# Reshaping a minibinder for a leucine rich repeat variant

The target was a leucine rich repeat variant from Actinomycetes.

Target sequence: MSTPADHLALASAEKDSTVLRRLAHSPYPFVWQALAANPHTPPSALLDLSAARDSSWNDNRLLRLLAEHPAADATVLRAVRDAVAEKLEEGERPFAAVLALADRPELEAETVRSLGNLAGPRLVYAACSPRD

Starting binder: GEAALVRLLRRLIRKIEEYIERLRRFTGDEEAARRAAAGVRRKARKYASAPLASPEDAELIARDIFSDVLSAFKIESPDGSTSKSELFRELLAS

Predicted starting complex, target first:
Amino acid sequence: MSTPADHLALASAEKDSTVLRRLAHSPYPFVWQALAANPHTPPSALLDLSAARDSSWNDNRLLRLLAEHPAADATVLRAVRDAVAEKLEEGERPFAAVLALADRPELEAETVRSLGNLAGPRLVYAACSPRD
Amino acid sequence: GEAALVRLLRRLIRKIEEYIERLRRFTGDEEAARRAAAGVRRKARKYASAPLASPEDAELIARDIFSDVLSAFKIESPDGSTSKSELFRELLAS
Repeated sequence: MSTPADHLALASAEKDSTVLRRLAHSPYPFVWQALAANPHTPPSALLDLSAARDSSWNDNRLLRLLAEHPAADATVLRAVRDAVAEKLEEGERPFAAVLALADRPELEAETVRSLGNLAGPRLVYAACSPRD
Repeated sequence: GEAALVRLLRRLIRKIEEYIERLRRFTGDEEAARRAAAGVRRKARKYASAPLASPEDAELIARDIFSDVLSAFKIESPDGSTSKSELFRELLAS
């Protein structure tokens, strides 16, 4: 029987896209995050992960990792953008994900501007933080 | 054995509940404390049948439950740099 640690180890180290796609349906948010950090995770799994929901802490980290993922294509990035916009409209502050999306040339400038408008002045202060 | 790991997980959850009480007293935010407690109960049920083979399994589950507490009190990491693991590790040490 596979344990939480077994799922995490596979998500972190596995290269087989069939295994990685299956792991995207694991119930553990830390497995989702490991998949989003694994460069071998295929776009179909990334798309499934873009719809995964848990808590604001886990969701914001997941969306940032997906926005940074080297295999994220325009379809995945648009799904991440939509999820981030929803979070912003709900009053959450997924600013790391917004900044990651802004760096992606696969997204149109108008799309990036619309996210900046939703995030407003709070994004400017976050981006200019001394901790950056 | 698995019985010892279940006891470990119960101990970790109790520490998380004590942390919720400290946050409630510090912040005065009764609604956040209720949301946090509800999140702990929901995830304890969600993970009730998760197989445990080592302390790492219990700690992964507890750390995930702890994220619900941080979310409920809006302790967010705007740039992704705040370490949930560091906060959880301090909790375990107390």

Every structure and binding verdict here came from prediction, and none was checked by experiment.

## Round 1: I61K+D64E

We began with I61K+D64E, which was expected to be a far weaker binder than the starting design. In helix 3, the binder's Ile61 had rested against target Pro4, while its Asp64 lay on target Pro29 and Phe30 and hydrogen-bonded to Asn58. The variant could not be placed reliably on the target. Long, charged side chains may have suited this largely nonpolar patch poorly, though either swap could have been responsible.

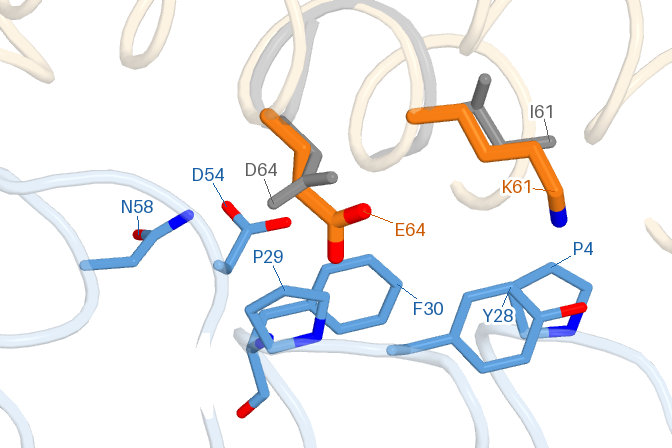
I61K+D64E laid onto the earlier pose, with old side chains gray, new ones orange, and target Pro4, Pro29, Phe30 and Asn58 blue. In every panel, a dashed line is a polar contact in that particular model; a bond that most other predictions lack is treated as absent in the text.

## Round 2: R63Q+D68E+K84L

R63Q+D68E+K84L was expected to be a stronger binder, and became the current lead. Binder position 63 made no lasting contact either way, and position 68 stayed acidic beside target Asp54. In helix 4, leucine replaced lysine against target Trp57, plausibly a better partner for that ring. The binder's Ser67 gained a hydrogen bond to target Ser55, and its Gly80 backbone bonded to target Arg61 and Arg64, although its Arg42 lost a salt bridge to Asp54. No single swap could claim the credit.

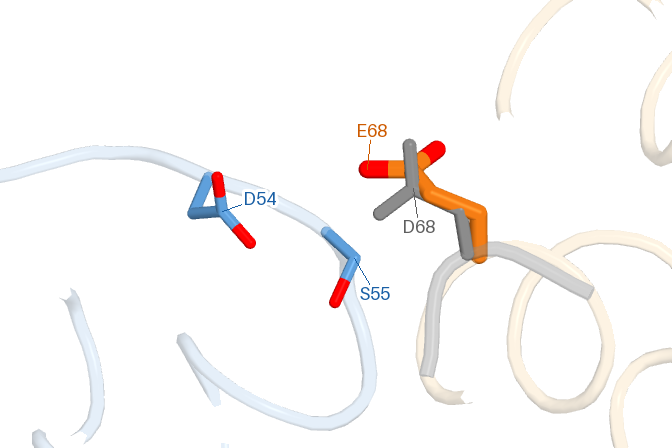
D68E beside target Asp54 and Ser55.

## Round 3: L60V

With L60V, we had what was expected to be a weaker binder, so the current lead stayed. Binder Leu60, in helix 3, had spanned target Pro4, Ala5, Leu8 and Phe30. Valine reached only Phe30, and binder Asp57 lost touch with Pro4. This hydrophobic patch apparently needed leucine's extra length.

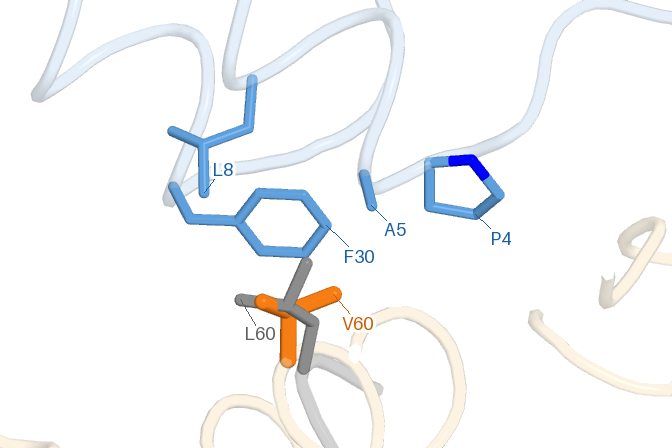
L60V with target Pro4, Ala5, Leu8 and Phe30.

## Round 4: E68D

Reverting through E68D left the expected binding about the same, and Glu68 was kept. Either acid put the binder's negative charge near target Asp54. This suggested that round 2 owed its gain mainly to the other swaps.

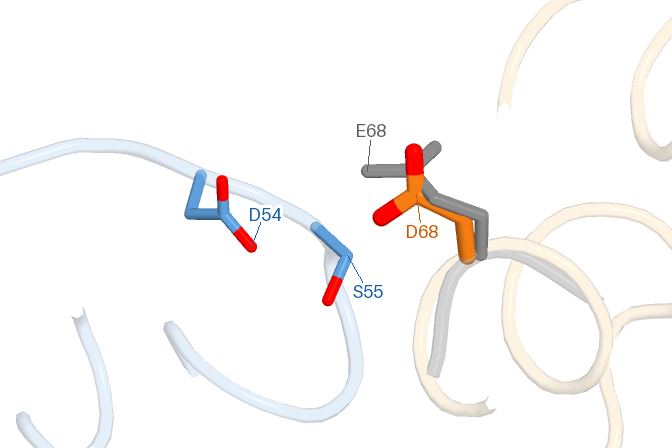
E68D near target Asp54 and Ser55.

## Round 5: E76R+L84E

The pair E76R+L84E was expected to be a weaker binder and was dropped. The binder's loop residue Glu76 had formed a salt bridge with target Arg93, whereas arginine set positive against positive. Glu84 still met target Trp57, but binder Leu87 no longer did, and the bond from Gly80 to target Arg64 vanished. Repulsion, poorer cover for the tryptophan, or both might have been to blame.

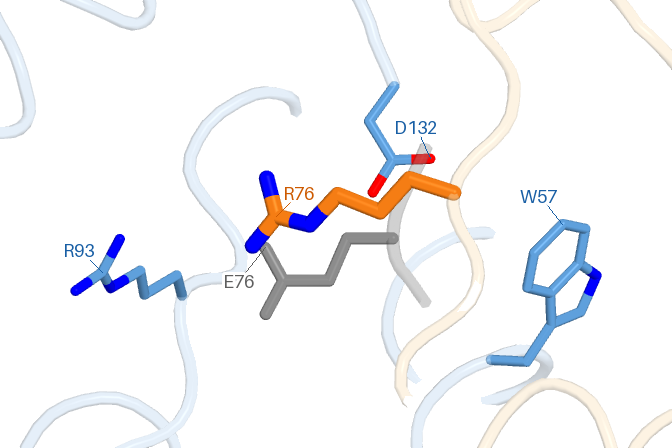
E76R with target Trp57, Arg93 and Asp132.

## Round 6: D64R

D64R, on its own, was expected to be a far weaker binder and was rejected. You might have thought arginine would welcome nearby target Asp54, yet no dependable binding arrangement emerged. Perhaps it was too bulky for the space binder Asp64 had occupied against target Pro29 and Phe30.

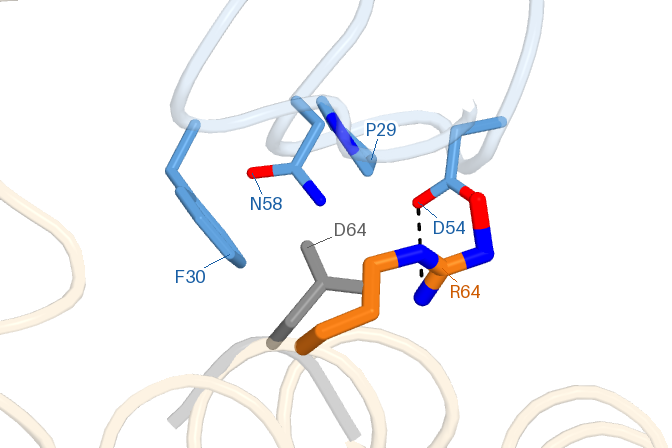
D64R with target Pro29, Phe30, Asp54 and Asn58.

## Round 7: E56R+E68D+L87P

For E56R+E68D+L87P, the expectation was a binder of similar strength, so nothing was carried forward. Binder Glu56 had leaned on target Ala5, which arginine only grazed, and position 68 again stayed acidic. Pro87 merely brushed target Trp57, where leucine had made firm contact. These contacts seemed to have some slack.

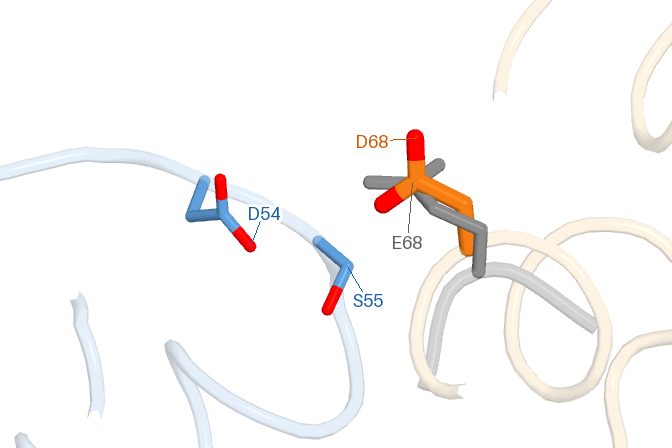
E68D alongside target Asp54 and Ser55.

## Round 8: D57E+S77D

A far weaker binder was expected from D57E+S77D, and we kept the current lead. Binder Asp57, in helix 3, had hydrogen-bonded to target Thr3 and the backbone of Ala5, while the binder's loop residue Ser77 lay against target Trp57. The variant's placement became uncertain. A longer acid may have spoiled those bonds, or a charge beside the ring may have been unwelcome.

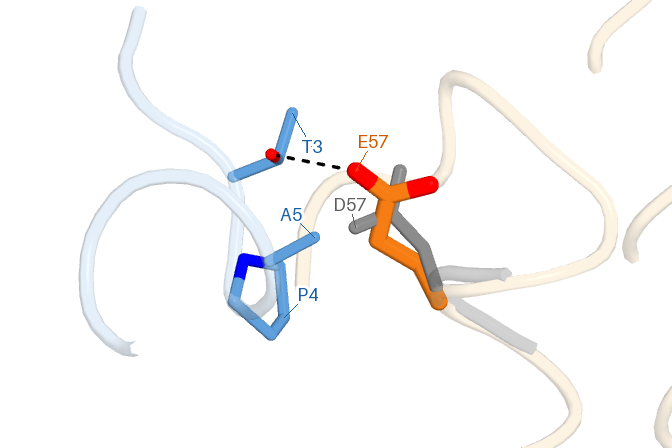
D57E with target Thr3, Pro4 and Ala5.

## Round 9: I75L+G80D

I75L+G80D was expected to bind about as well as the current lead, and was not adopted. Both residues at the binder's loop position 75 only skimmed target Trp57. Asp80 made salt bridges to target Arg61 and Arg64, where glycine had used its backbone. One set of polar interactions may simply have replaced another.

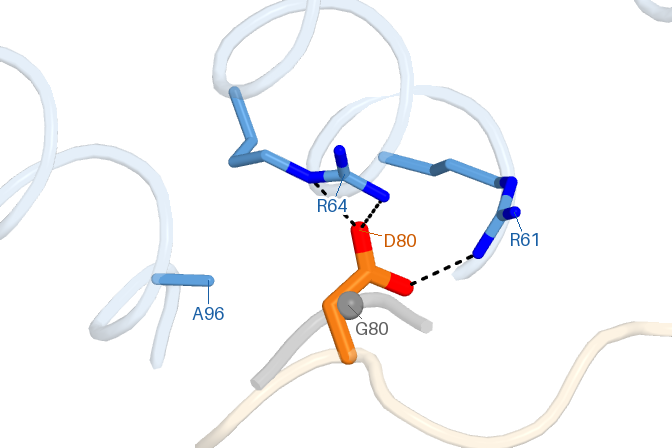
G80D with target Arg61, Arg64 and Ala96.

## Round 10: K46D+E76N

Expected strength hardly moved with K46D+E76N, and the current lead stood. In helix 2, binder Lys46 had hydrogen-bonded to the backbone of target Pro27, but aspartate held no contact. Asn76 gave up the salt bridge to target Arg93. Neither interaction appeared essential.

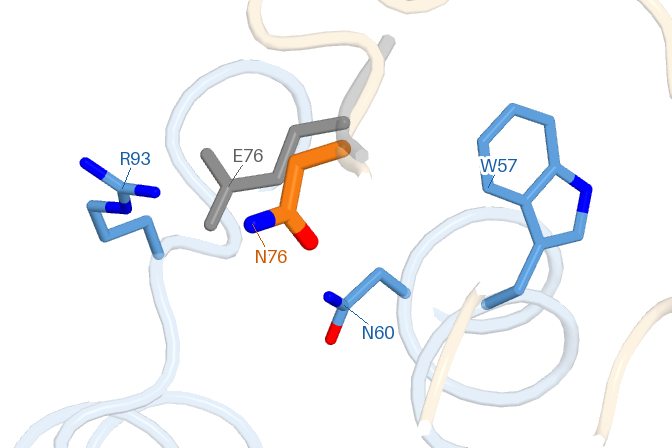
E76N with target Trp57, Asn60 and Arg93.

## Round 11: R25E

The single swap R25E was expected to be a far stronger binder, and took over as the current lead. Binder position 25, in helix 1, had no persistent contact with the target before or after, so the contacts offered no explanation. An effect on the binder's own fold or overall charge was only a possibility.

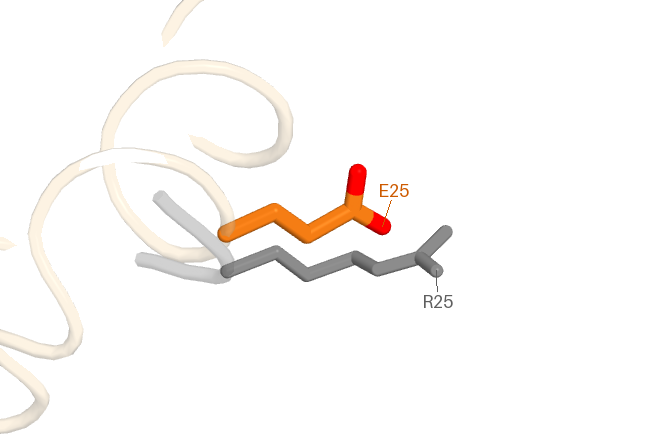
R25E, with no target residue close enough to draw.

## Round 12: E56W

E56W gave a binder expected to be neither stronger nor weaker, so Glu56 remained. At this helix 3 position, tryptophan touched target Ala5 just as glutamate had. The big ring found no additional partner.

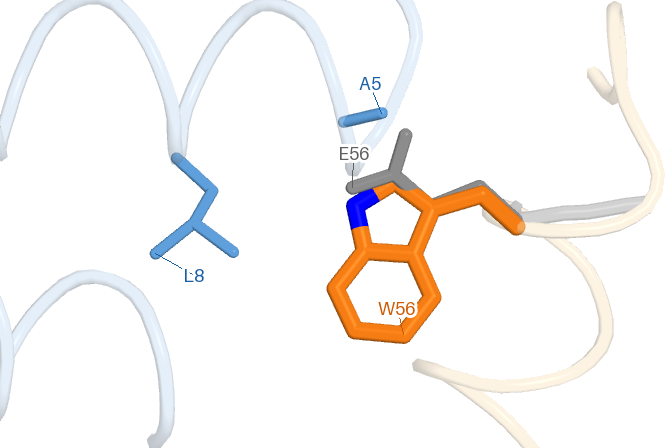
E56W beside target Ala5 and Leu8.

## Round 13: P51D+E56D+L60V

Together, P51D+E56D+L60V made what was expected to be a weaker binder, and were discarded. The binder's loop residue Pro51 had touched target Met1 and Thr3, but aspartate kept only Met1. Asp56 scarcely reached target Ala5, Val60 again held only Phe30, and binder Asp57 and Ile61 both left target Pro4. Given round 3, valine was a likely contributor.

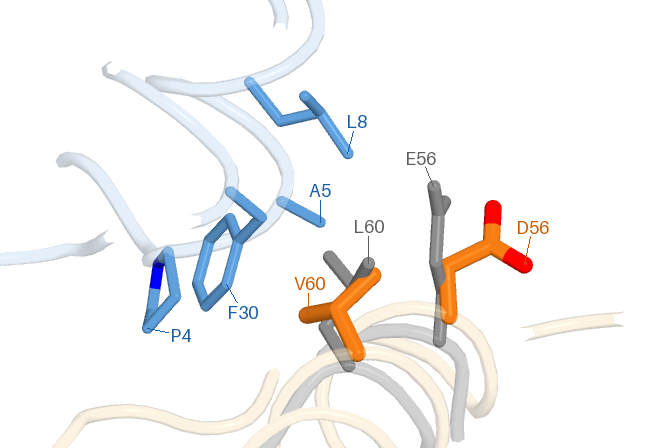
L60V+E56D with target Pro4, Ala5, Leu8 and Phe30.

## Round 14: Y47F+E68L

Y47F+E68L was expected to be a far weaker binder and went no further. In helix 2, binder Phe47 kept tyrosine's contact with target Tyr28 and added Pro27. Leu68 removed the charge near target Asp54 and settled against Ser55. That all sounded harmless, and the contacts did not explain the drop. The lost hydroxyl or a greasy residue in polar surroundings might have mattered.

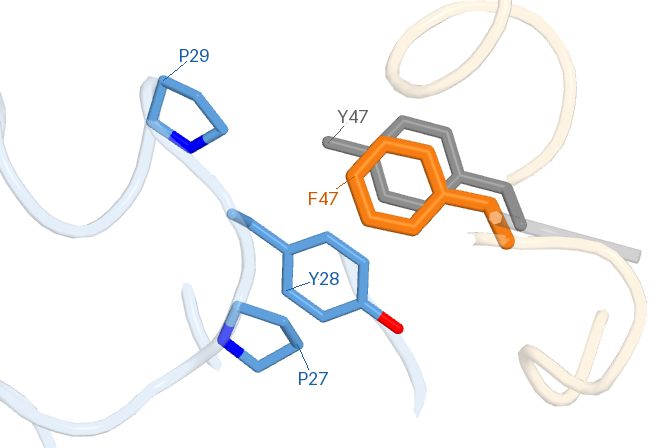
Y47F with target Pro27, Tyr28 and Pro29.

## Round 15: A50V+E59L

From A50V+E59L came a design expected to be a stronger binder, which became the current lead. The binder's loop residue Ala50 had only just reached target Tyr28. Valine nestled against both Tyr28 and Pro4, and binder Ile61 now met Tyr28 too. Position 59, in helix 3, had no stable contact in either form. Fuller hydrophobic packing was a plausible reason, though valine was never tested alone.

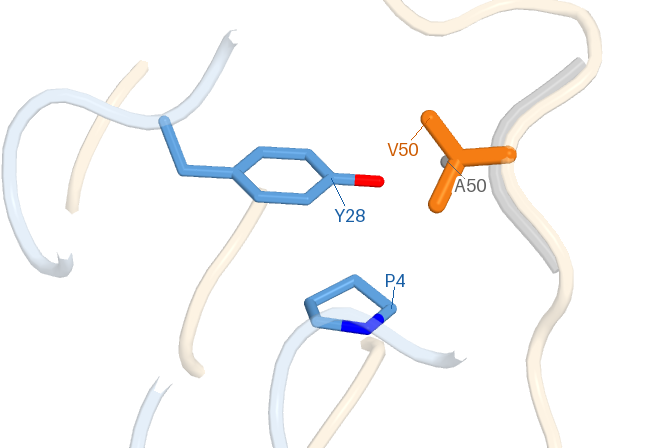
A50V with target Pro4 and Tyr28.

## Round 16: D64V

No real change in strength was expected for D64V, so binder Asp64 was retained. Valine still lay on target Pro29 and Phe30, shedding both the hydrogen bond to Asn58 and the repulsion from Asp54, which may have balanced out. Binder Tyr47 took over from Lys46 in bonding to the backbone of target Pro27. Alongside rounds 1 and 6, this suggested that compactness mattered more than charge at position 64.

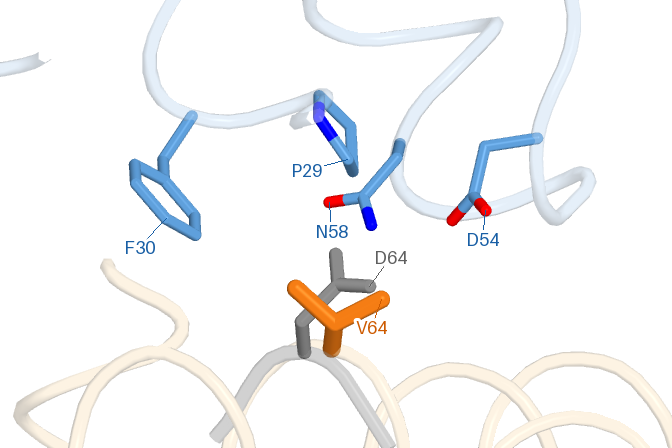
D64V with target Pro29, Phe30, Asp54 and Asn58.

## Round 17: E76D+L84I+L87N

E76D+L84I+L87N was expected to be a weaker binder and was set aside. Binder Asp76 only grazed target Arg93, which glutamate had lain against. Ile84 still met target Trp57, but Asn87 lost leucine's contact with it. Thinner cover of the ring might have contributed, although Pro87 had been tolerated in round 7.

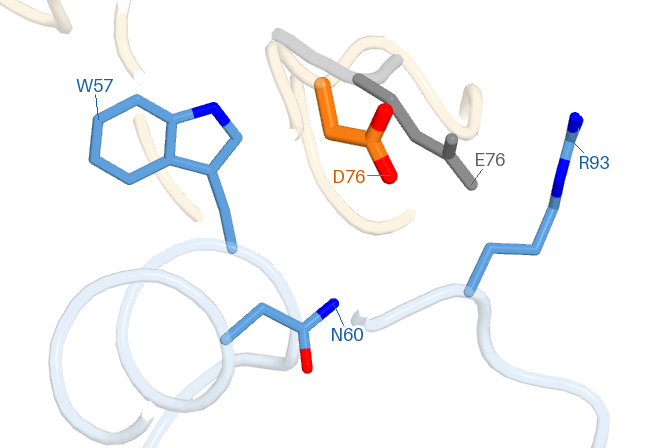
E76D with target Trp57, Asn60 and Arg93.

## What this target wanted from a binder

The best design overall came from round 15 and carried R25E+A50V+E59L+R63Q+D68E+K84L. It was expected to be a far stronger binder than the start, and its interface was confidently predicted.

Final binder: GEAALVRLLRRLIRKIEEYIERLREFTGDEEAARRAAAGVRRKARKYASVPLASPEDALLIAQDIFSEVLSAFKIESPDGSTSLSELFRELLAS

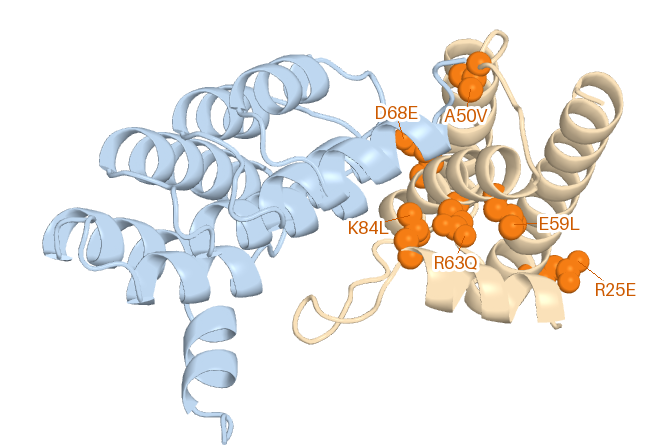
The final complex, target pale blue and binder pale orange, with side chains that differ from the start as orange spheres.

The predictions favored hydrophobic cover in two regions. Binder Tyr47, Val50, Leu60 and Ile61 covered the patch formed by target Pro4, Ala5, Leu8, Tyr28 and Phe30, with leucine preferred to valine at 60. Binder Leu70, Leu84 and Leu87, helped by Ser77, surrounded target Trp57.

Short polar side chains supplied hydrogen bonds in the favored designs: binder Asp57 to target Thr3 and Ala5, and binder Ser67 and Ser71 to the target stretch from Ser55 to Asn58. Binder Lys43 paired with target Asp54. Binder position 64 suited something compact, either aspartate or valine, while position 56 was permissive. Away from the interface, the predictions strongly favored glutamate over arginine at binder position 25.

The clearest things to avoid in the binder were a long, charged residue at 64 and a shortened one at 60. With less certainty, because the swaps came in combination, the predictions also argued against lengthening Asp57, putting charge at 61, 77 or 84, placing arginine at 76, and pairing Phe47 with Leu68.